Scientist: The target is a DUF7572 domain-containing protein from Rhodococcus: MPTATRIGTDIGGYAGVAHHYRLSEPLDGHDLVVVFAVDMPGTQHDETVIVGAREDGSAHLMNRLPGSLVGWADHEKALALAGYNVVDAVPDEGTSVDV

The starting design is an antibody Fv: VH: QVQLVQSGAEVKKPGASVKVSCKASGYTFTDYGMHWVRQAPGQGLEWIGYIDKDSDTTYYNQKFKNRVTMTRDTSTSTAYMELSRLRSEDTAVYYCARDDLDEDDDYEGMDIWGQGTTLTVSS VL: DIQMTQSPSSLSASVGDRVTITCKASQSELYEYLSSYNWYQQKPGKAPKLLIYAASNLQSGVPSRFSGSGSGTDFTLTISPVQAEDFATYYCQQMVLSVSTFGAGTKLELK

Co-folded model of the target and the binder:
Amino acid sequence: MPTATRIGTDIGGYAGVAHHYRLSEPLDGHDLVVVFAVDMPGTQHDETVIVGAREDGSAHLMNRLPGSLVGWADHEKALALAGYNVVDAVPDEGTSVDV
Amino acid sequence: QVQLVQSGAEVKKPGASVKVSCKASGYTFTDYGMHWVRQAPGQGLEWIGYIDKDSDTTYYNQKFKNRVTMTRDTSTSTAYMELSRLRSEDTAVYYCARDDLDEDDDYEGMDIWGQGTTLTVSS
Amino acid sequence: DIQMTQSPSSLSASVGDRVTITCKASQSELYEYLSSYNWYQQKPGKAPKLLIYAASNLQSGVPSRFSGSGSGTDFTLTISPVQAEDFATYYCQQMVLSVSTFGAGTKLELK
Repeated sequence: MPTATRIGTDIGGYAGVAHHYRLSEPLDGHDLVVVFAVDMPGTQHDETVIVGAREDGSAHLMNRLPGSLVGWADHEKALALAGYNVVDAVPDEGTSVDV
Repeated sequence: QVQLVQSGAEVKKPGASVKVSCKASGYTFTDYGMHWVRQAPGQGLEWIGYIDKDSDTTYYNQKFKNRVTMTRDTSTSTAYMELSRLRSEDTAVYYCARDDLDEDDDYEGMDIWGQGTTLTVSS
Repeated sequence: DIQMTQSPSSLSASVGDRVTITCKASQSELYEYLSSYNWYQQKPGKAPKLLIYAASNLQSGVPSRFSGSGSGTDFTLTISPVQAEDFATYYCQQMVLSVSTFGAGTKLELK
């Protein structure tokens, strides 16, 4: 089963609580993703969004990746919908205790 | 030639609906999403919404409170915007604009625009 | 909500002048990795035309007298030297995951 290893927690630069993950298998060509939950600006609903990302946590400006969903969900649930089992790690970029 | 050609001007009464078309040519229609933007007389640009290239998922400006519906027909390379329960404040020029995205440049913008469709809503 | 505060609302210039138009984003730090900032030119009766993308890159076919700069919350469009065809209205834009917000516009007038 593909895994998502958390390499960053509550990283800056995103609208909402954002976590950074390394994927064991690519998701639409991305080995790295950020998952964040947000009240999308200018719209009527909350979303949980998966976006392609770089090693420094910056995002690729593209459409929402598979597993993205309407409504508030925890980050592991969105990745599970995308087909990944989450494995927690403490990466070089982050030191905060995750929820 | 890459272009977006919109349907002609419309005159409507309050409470009516309008459906504006935007026909694309000169590019692969399914490779790009579509925005709709309006401009009231003497005013600035106002984003209405977006329809996604991969899934036809739509994202709407909350100001329009479910009065807007965006669709597209890939067989005719045509996008549509329908605005219902029209008010005099909806008098504006309505534009379609192609969503252009480049992951390597961290860019998303509106690189090609239609000529605009004038909507007049009056009693 | 995201707001783009654009200034000035209008300015007058002569051919040959240098003009600067500014935009300030209300929530750049929350959207640092999700945002693209663009500039558009609009002439009366015409659709807007993309000039500058991703803060500082010239769109194909745009003359080098246009330049964009900025980072974080503050973005600038500079026209130097102004030409007769540059009298128009200019808009900045923030794009976040296909959700767009425009500045109120700056009208550049001949004086």

With each chain numbered sequentially, how does it sit?

Colleague: VL Y33 in CDR-L1 lies against target loops G12–Y14 and G57–A59. In CDR-L3, VL L97 meets target F36 and M40. VH Y59 hydrogen-bonds to target R64, and VH D106 forms a salt bridge with target R54. All structures and binding effects here are computed predictions, not experimental findings.

Scientist: What happens with VH Y59E, E103Y and D106Y?

Colleague: Predicted affinity decreases sharply. No reliable pose emerges, but removing both the ring against target R64 and the charge paired with target R54 may contribute.

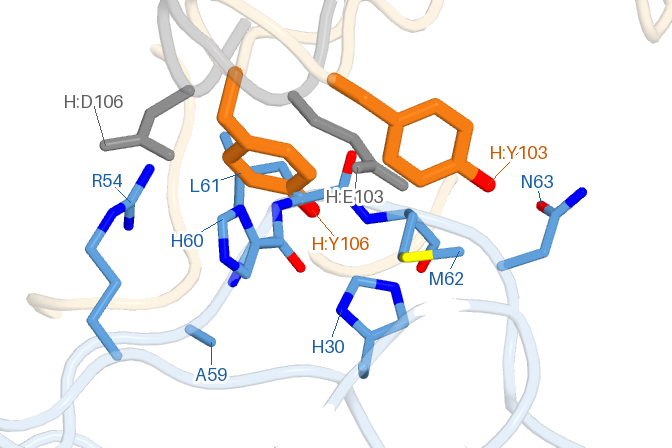
VH E103Y and D106Y overlaid on the earlier pose, with old side chains gray, new ones orange, and target residues including R54, H60 and L61 blue. The close-ups each come from a single predicted structure, whose polar contacts are dashed; only those that persist from model to model count as bonds in the text.

Scientist: And VH Y59F and E103D with VL Y33A?

Colleague: The modelled interaction gets weaker. VH F59 still touches target R64 but lacks the hydrogen-bonding hydroxyl, and VH D103 trades target H60 and M62 for L61. VL A33 loses the ring's broad loop contact, and backbone bonds to target G13 disappear. Any of these could matter.

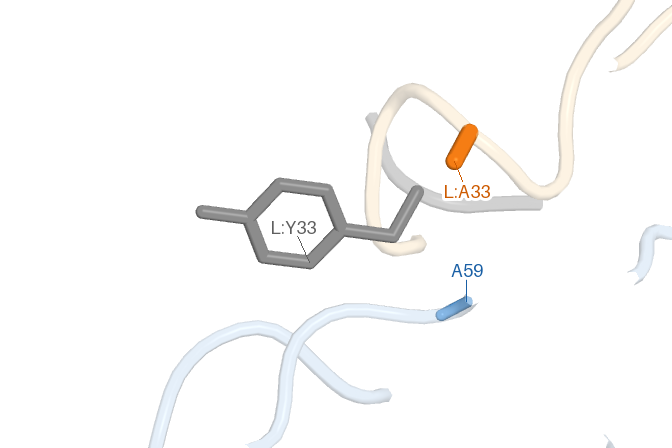
VL Y33A near target A59, with the old binder overlaid on the new pose.

Scientist: What about VH Y59E, L101F and E108M with VL Y33T?

Colleague: They are predicted to destabilize the complex greatly. The binder's placement is uncertain, though losing two interface tyrosines is a plausible cause.

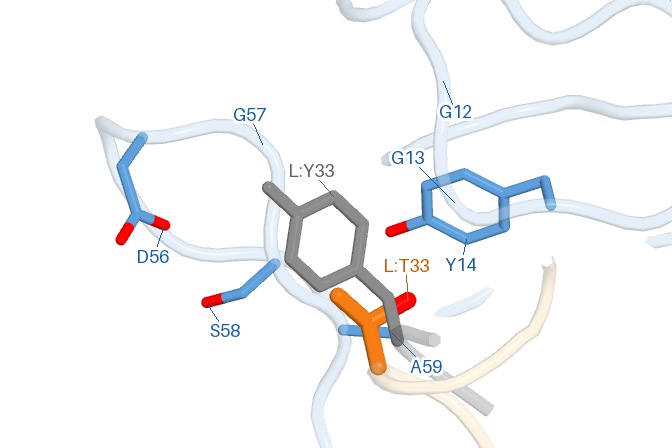
VL Y33T overlaid on the earlier pose near target G13, Y14 and S58.

Scientist: What does VH D106F do alone?

Colleague: It is predicted to diminish binding. Phenylalanine rests against target R54 but cannot form aspartate's salt bridge, and VL Y33 loses its backbone bond to target G13. New packing elsewhere apparently fails to compensate.

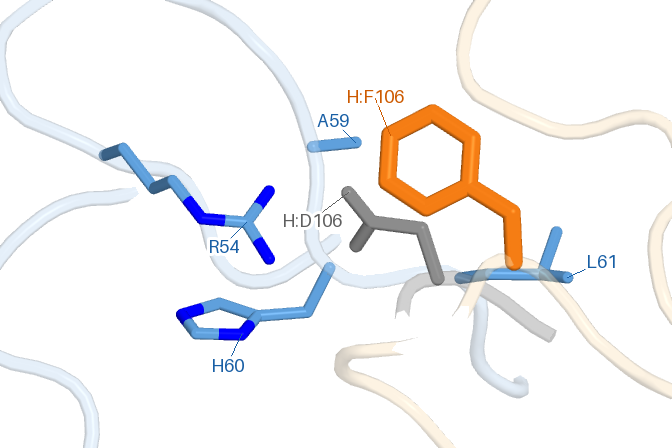
VH D106F beside target R54 and L61.

Scientist: And VH D52L?

Colleague: Predicted affinity increases, making this the best design so far. Either residue in this CDR-H2 position only grazes target N63, so local contacts don't explain it. Elsewhere, VL L30, L34 and L97 gain contact with target A15, A59 and R64, respectively, while VL Y33 loses its bond to target G13.

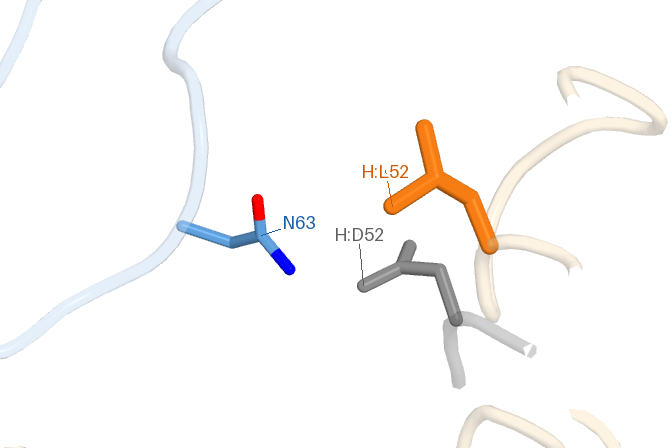
VH D52L beside target N63.

Scientist: Keeping that, what about VH E103M with VL E29Q, S98T and V99G?

Colleague: The modelled interaction gets much weaker, with no dependable pose. VL S98 hydrogen-bonds to target N63 beforehand, and VL V99 covers target M40 and T43. Glycine removes that cover and may loosen CDR-L3, but its effect isn't isolated.

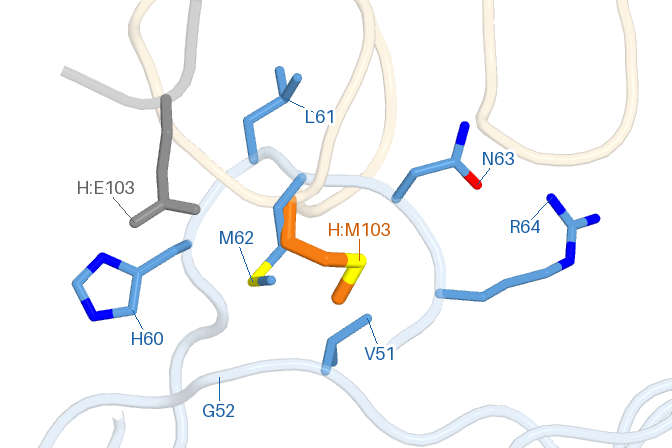
VH E103M overlaid on the earlier pose near target H60 and M62.

Scientist: How do VH T57V and G109A with VL L97F fare?

Colleague: Predicted affinity decreases steeply. Neither VH position holds a lasting target contact. VL F97 adds target F36, V51 and M62, while CDR-L1 loses packing against target G13 and A59. The larger ring may disturb neighbouring loops.

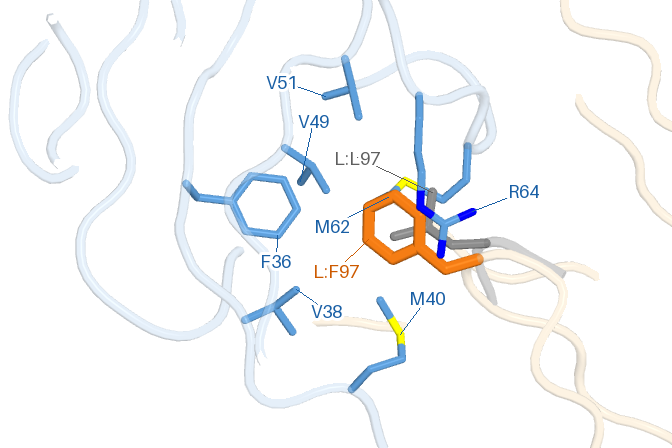
VL L97F among target F36, M40, V51 and M62.

Scientist: What about VL Y33D, L34A, S36G and L97F?

Colleague: This design is predicted to diminish binding severely. VL F97 makes extensive contacts, including a backbone bond with target M62, but the three shortened CDR-L1 residues disengage. Losing their coverage probably adds to the cost.

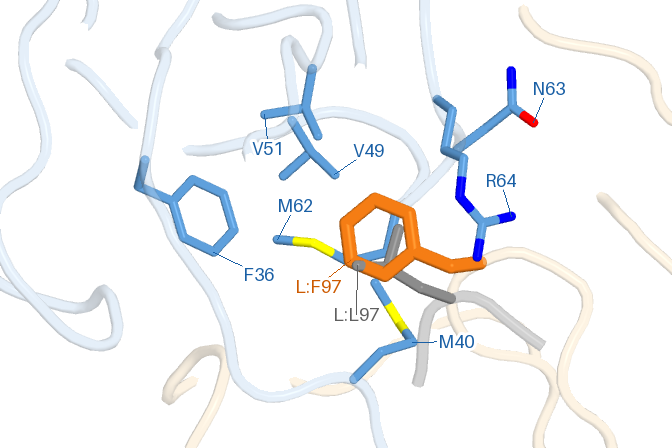
VL L97F beside target F36, M62 and R64.

Scientist: And VH L52D and D54N with VL E29I and Y33H?

Colleague: Together they are predicted to destabilize the complex. The smaller VL H33 keeps target G13 but gives up Y14, S58 and A59. VH D52 finds no steady partner, and CDR-H3 loses some packing on target L61 and M62. The cost can't be assigned to one substitution.

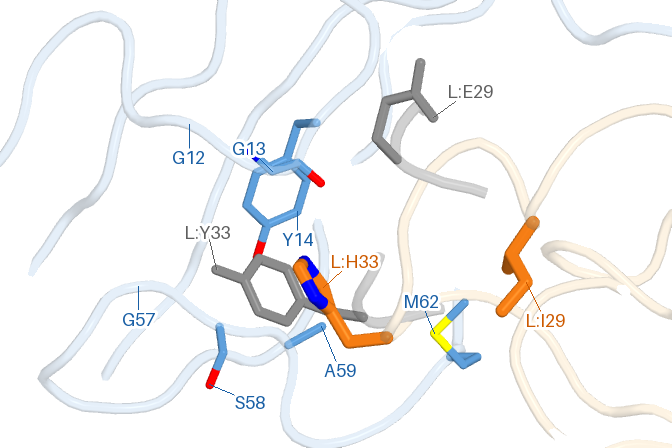
VL Y33H and E29I near target G13, Y14 and S58.

Scientist: What follows from VH Y50N and L101I with VL L97I and V99A?

Colleague: A large decrease in predicted affinity, and no trustworthy pose. The two leucines together contact target M40, V49 and L61–R64. Isoleucine branches nearer the backbone and might fit poorly, while alanine offers target M40 less surface.

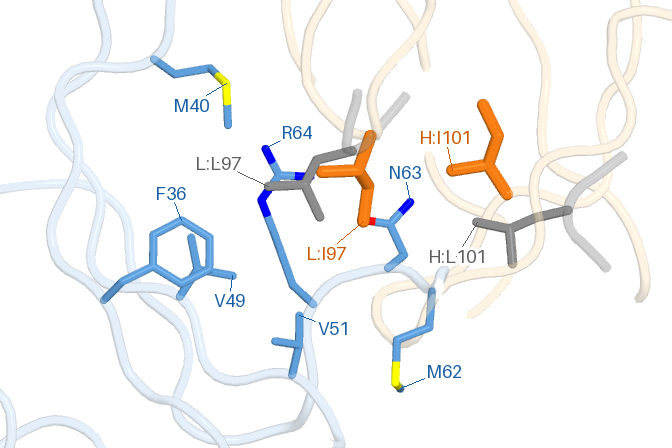
VL L97I and VH L101I overlaid on the earlier pose near target M40, M62 and N63.

Scientist: How about VH D106G with VL S35T and L97R?

Colleague: The modelled interaction gets far weaker, and the pose is unresolved. Plausibly, glycine forfeits the salt bridge to target R54, while arginine brings charge near target M40, V49 and the already positive R64.

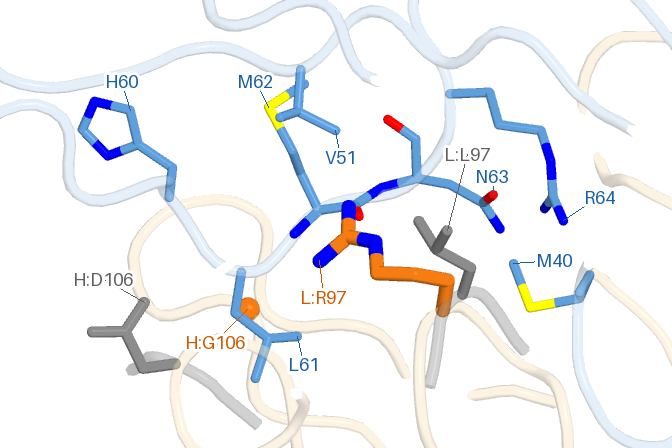
VL L97R and VH D106G overlaid on the earlier pose near target M40, L61 and R64.

Scientist: What does VL L97F do by itself?

Colleague: It is predicted to destabilize the complex substantially. The ring reaches target F36 and V51, but the backbone hydrogen bond to target R64 disappears, as does VL S98's bond to target N63. More hydrophobic contact need not mean a better fit.

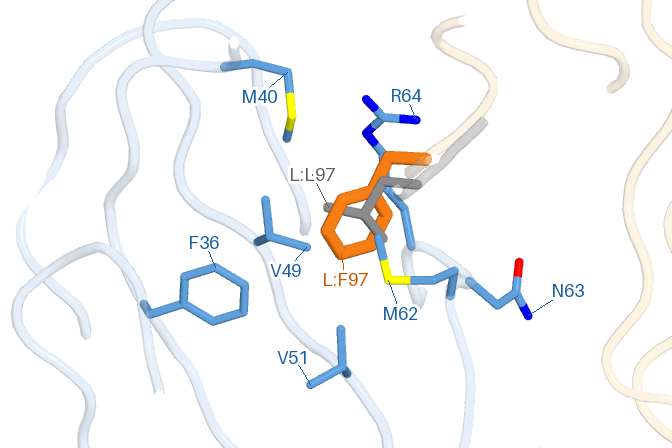
VL L97F among target F36, V51, N63 and R64.

Scientist: And VH T57V with VL L30K, E32K and L97F?

Colleague: This combination is predicted to boost binding and becomes the best design so far. The pose shifts: VL F97 sits against target F36, M40, V49, M62 and R64, VH V57 reaches target V70, and VH L52 meets target R64. VH Y59 gains a hydrogen bond to target E47. VL K30 loses the backbone bond to target A15, while VL K32 keeps the one to target G13. Neither lysine forms a salt bridge. The new pose may accommodate the ring better, but no substitution earns sole credit.

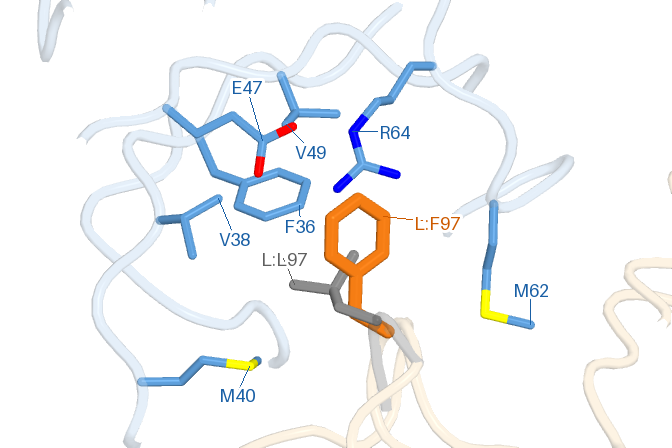
VL L97F near target F36, M40 and V49, with the old binder overlaid on the new pose.

Scientist: Building on that, what about VH L52D and G109A with VL S35T?

Colleague: The modelled interaction gets stronger, so all three carry forward. VH D52 keeps leucine's contact with target R64 and adds a salt bridge, while VH A109 and VL T35 make no stable target contact. The shifted pose seems to give aspartate a partner it previously lacks, although the other substitutions could help indirectly.

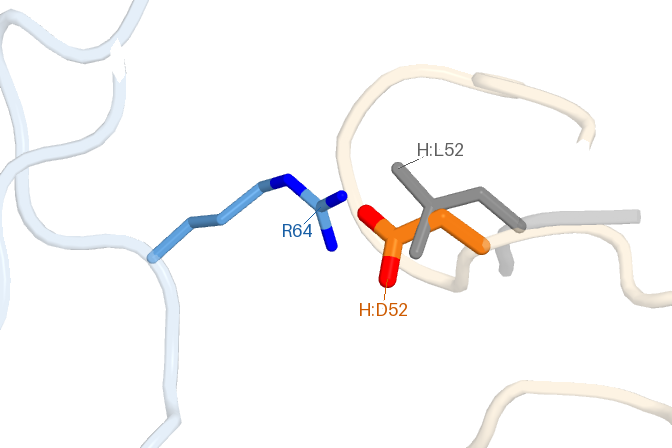
VH L52D beside target R64.

Scientist: What about VH S55G, D56I and Y107G with VL F97L?

Colleague: Predicted affinity decreases greatly. VL L97 retains target F36 and M40 but loses V49, M62 and R64. VH D52's salt bridge and VH K53's hydrogen bond to target N63 also vanish, perhaps because the nearby substitutions reshape CDR-H2.

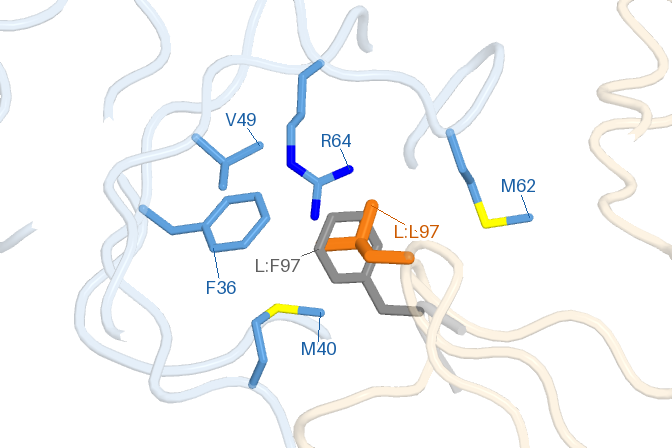
VL F97L among target F36, M40, V49, M62 and R64.

Scientist: Which design is best overall?

Colleague: The one carrying VH T57V and G109A with VL L30K, E32K, S35T and L97F, and with VH D52 restored. Its interface is confidently modelled, and its predicted affinity is far above the starting design's: VH: QVQLVQSGAEVKKPGASVKVSCKASGYTFTDYGMHWVRQAPGQGLEWIGYIDKDSDVTYYNQKFKNRVTMTRDTSTSTAYMELSRLRSEDTAVYYCARDDLDEDDDYEAMDIWGQGTTLTVSS VL: DIQMTQSPSSLSASVGDRVTITCKASQSEKYKYLTSYNWYQQKPGKAPKLLIYAASNLQSGVPSRFSGSGSGTDFTLTISPVQAEDFATYYCQQMVFSVSTFGAGTKLELK

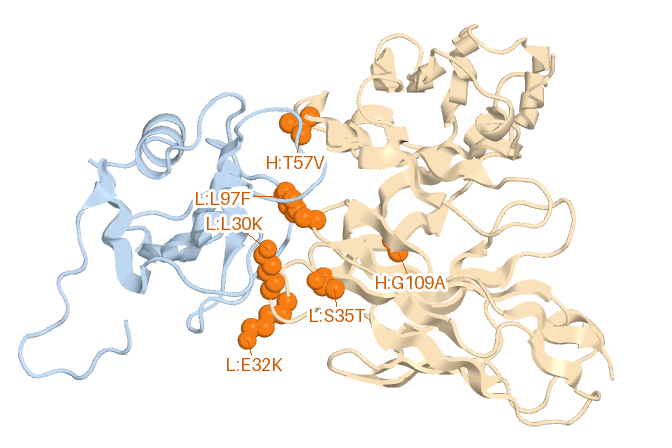
The final complex, with the target pale blue, the binder pale orange and side chains differing from the start as orange spheres.

Scientist: What does this target want from a binder?

Colleague: The predictions favor hydrophobic cover over target F36, M40, V49 and M62, shared among VL L34, F97 and V99 and VH L101. Phenylalanine at VL 97 is favored only with the accompanying substitutions and shifted pose. Around that core, they favor tyrosine at VL 33 against the target's G13 and G57 loops, tyrosine at VH 59 bonding to target E47 and R64, and aspartates at VH 106 and, when within reach, VH 52 to pair with target R54 and R64.

They disfavor replacing VH D106's charge with a ring. Shrinking VL Y33 or V99, replacing VH Y59 and putting charge at VL 97 also look worth avoiding, though that evidence comes only from combined substitutions.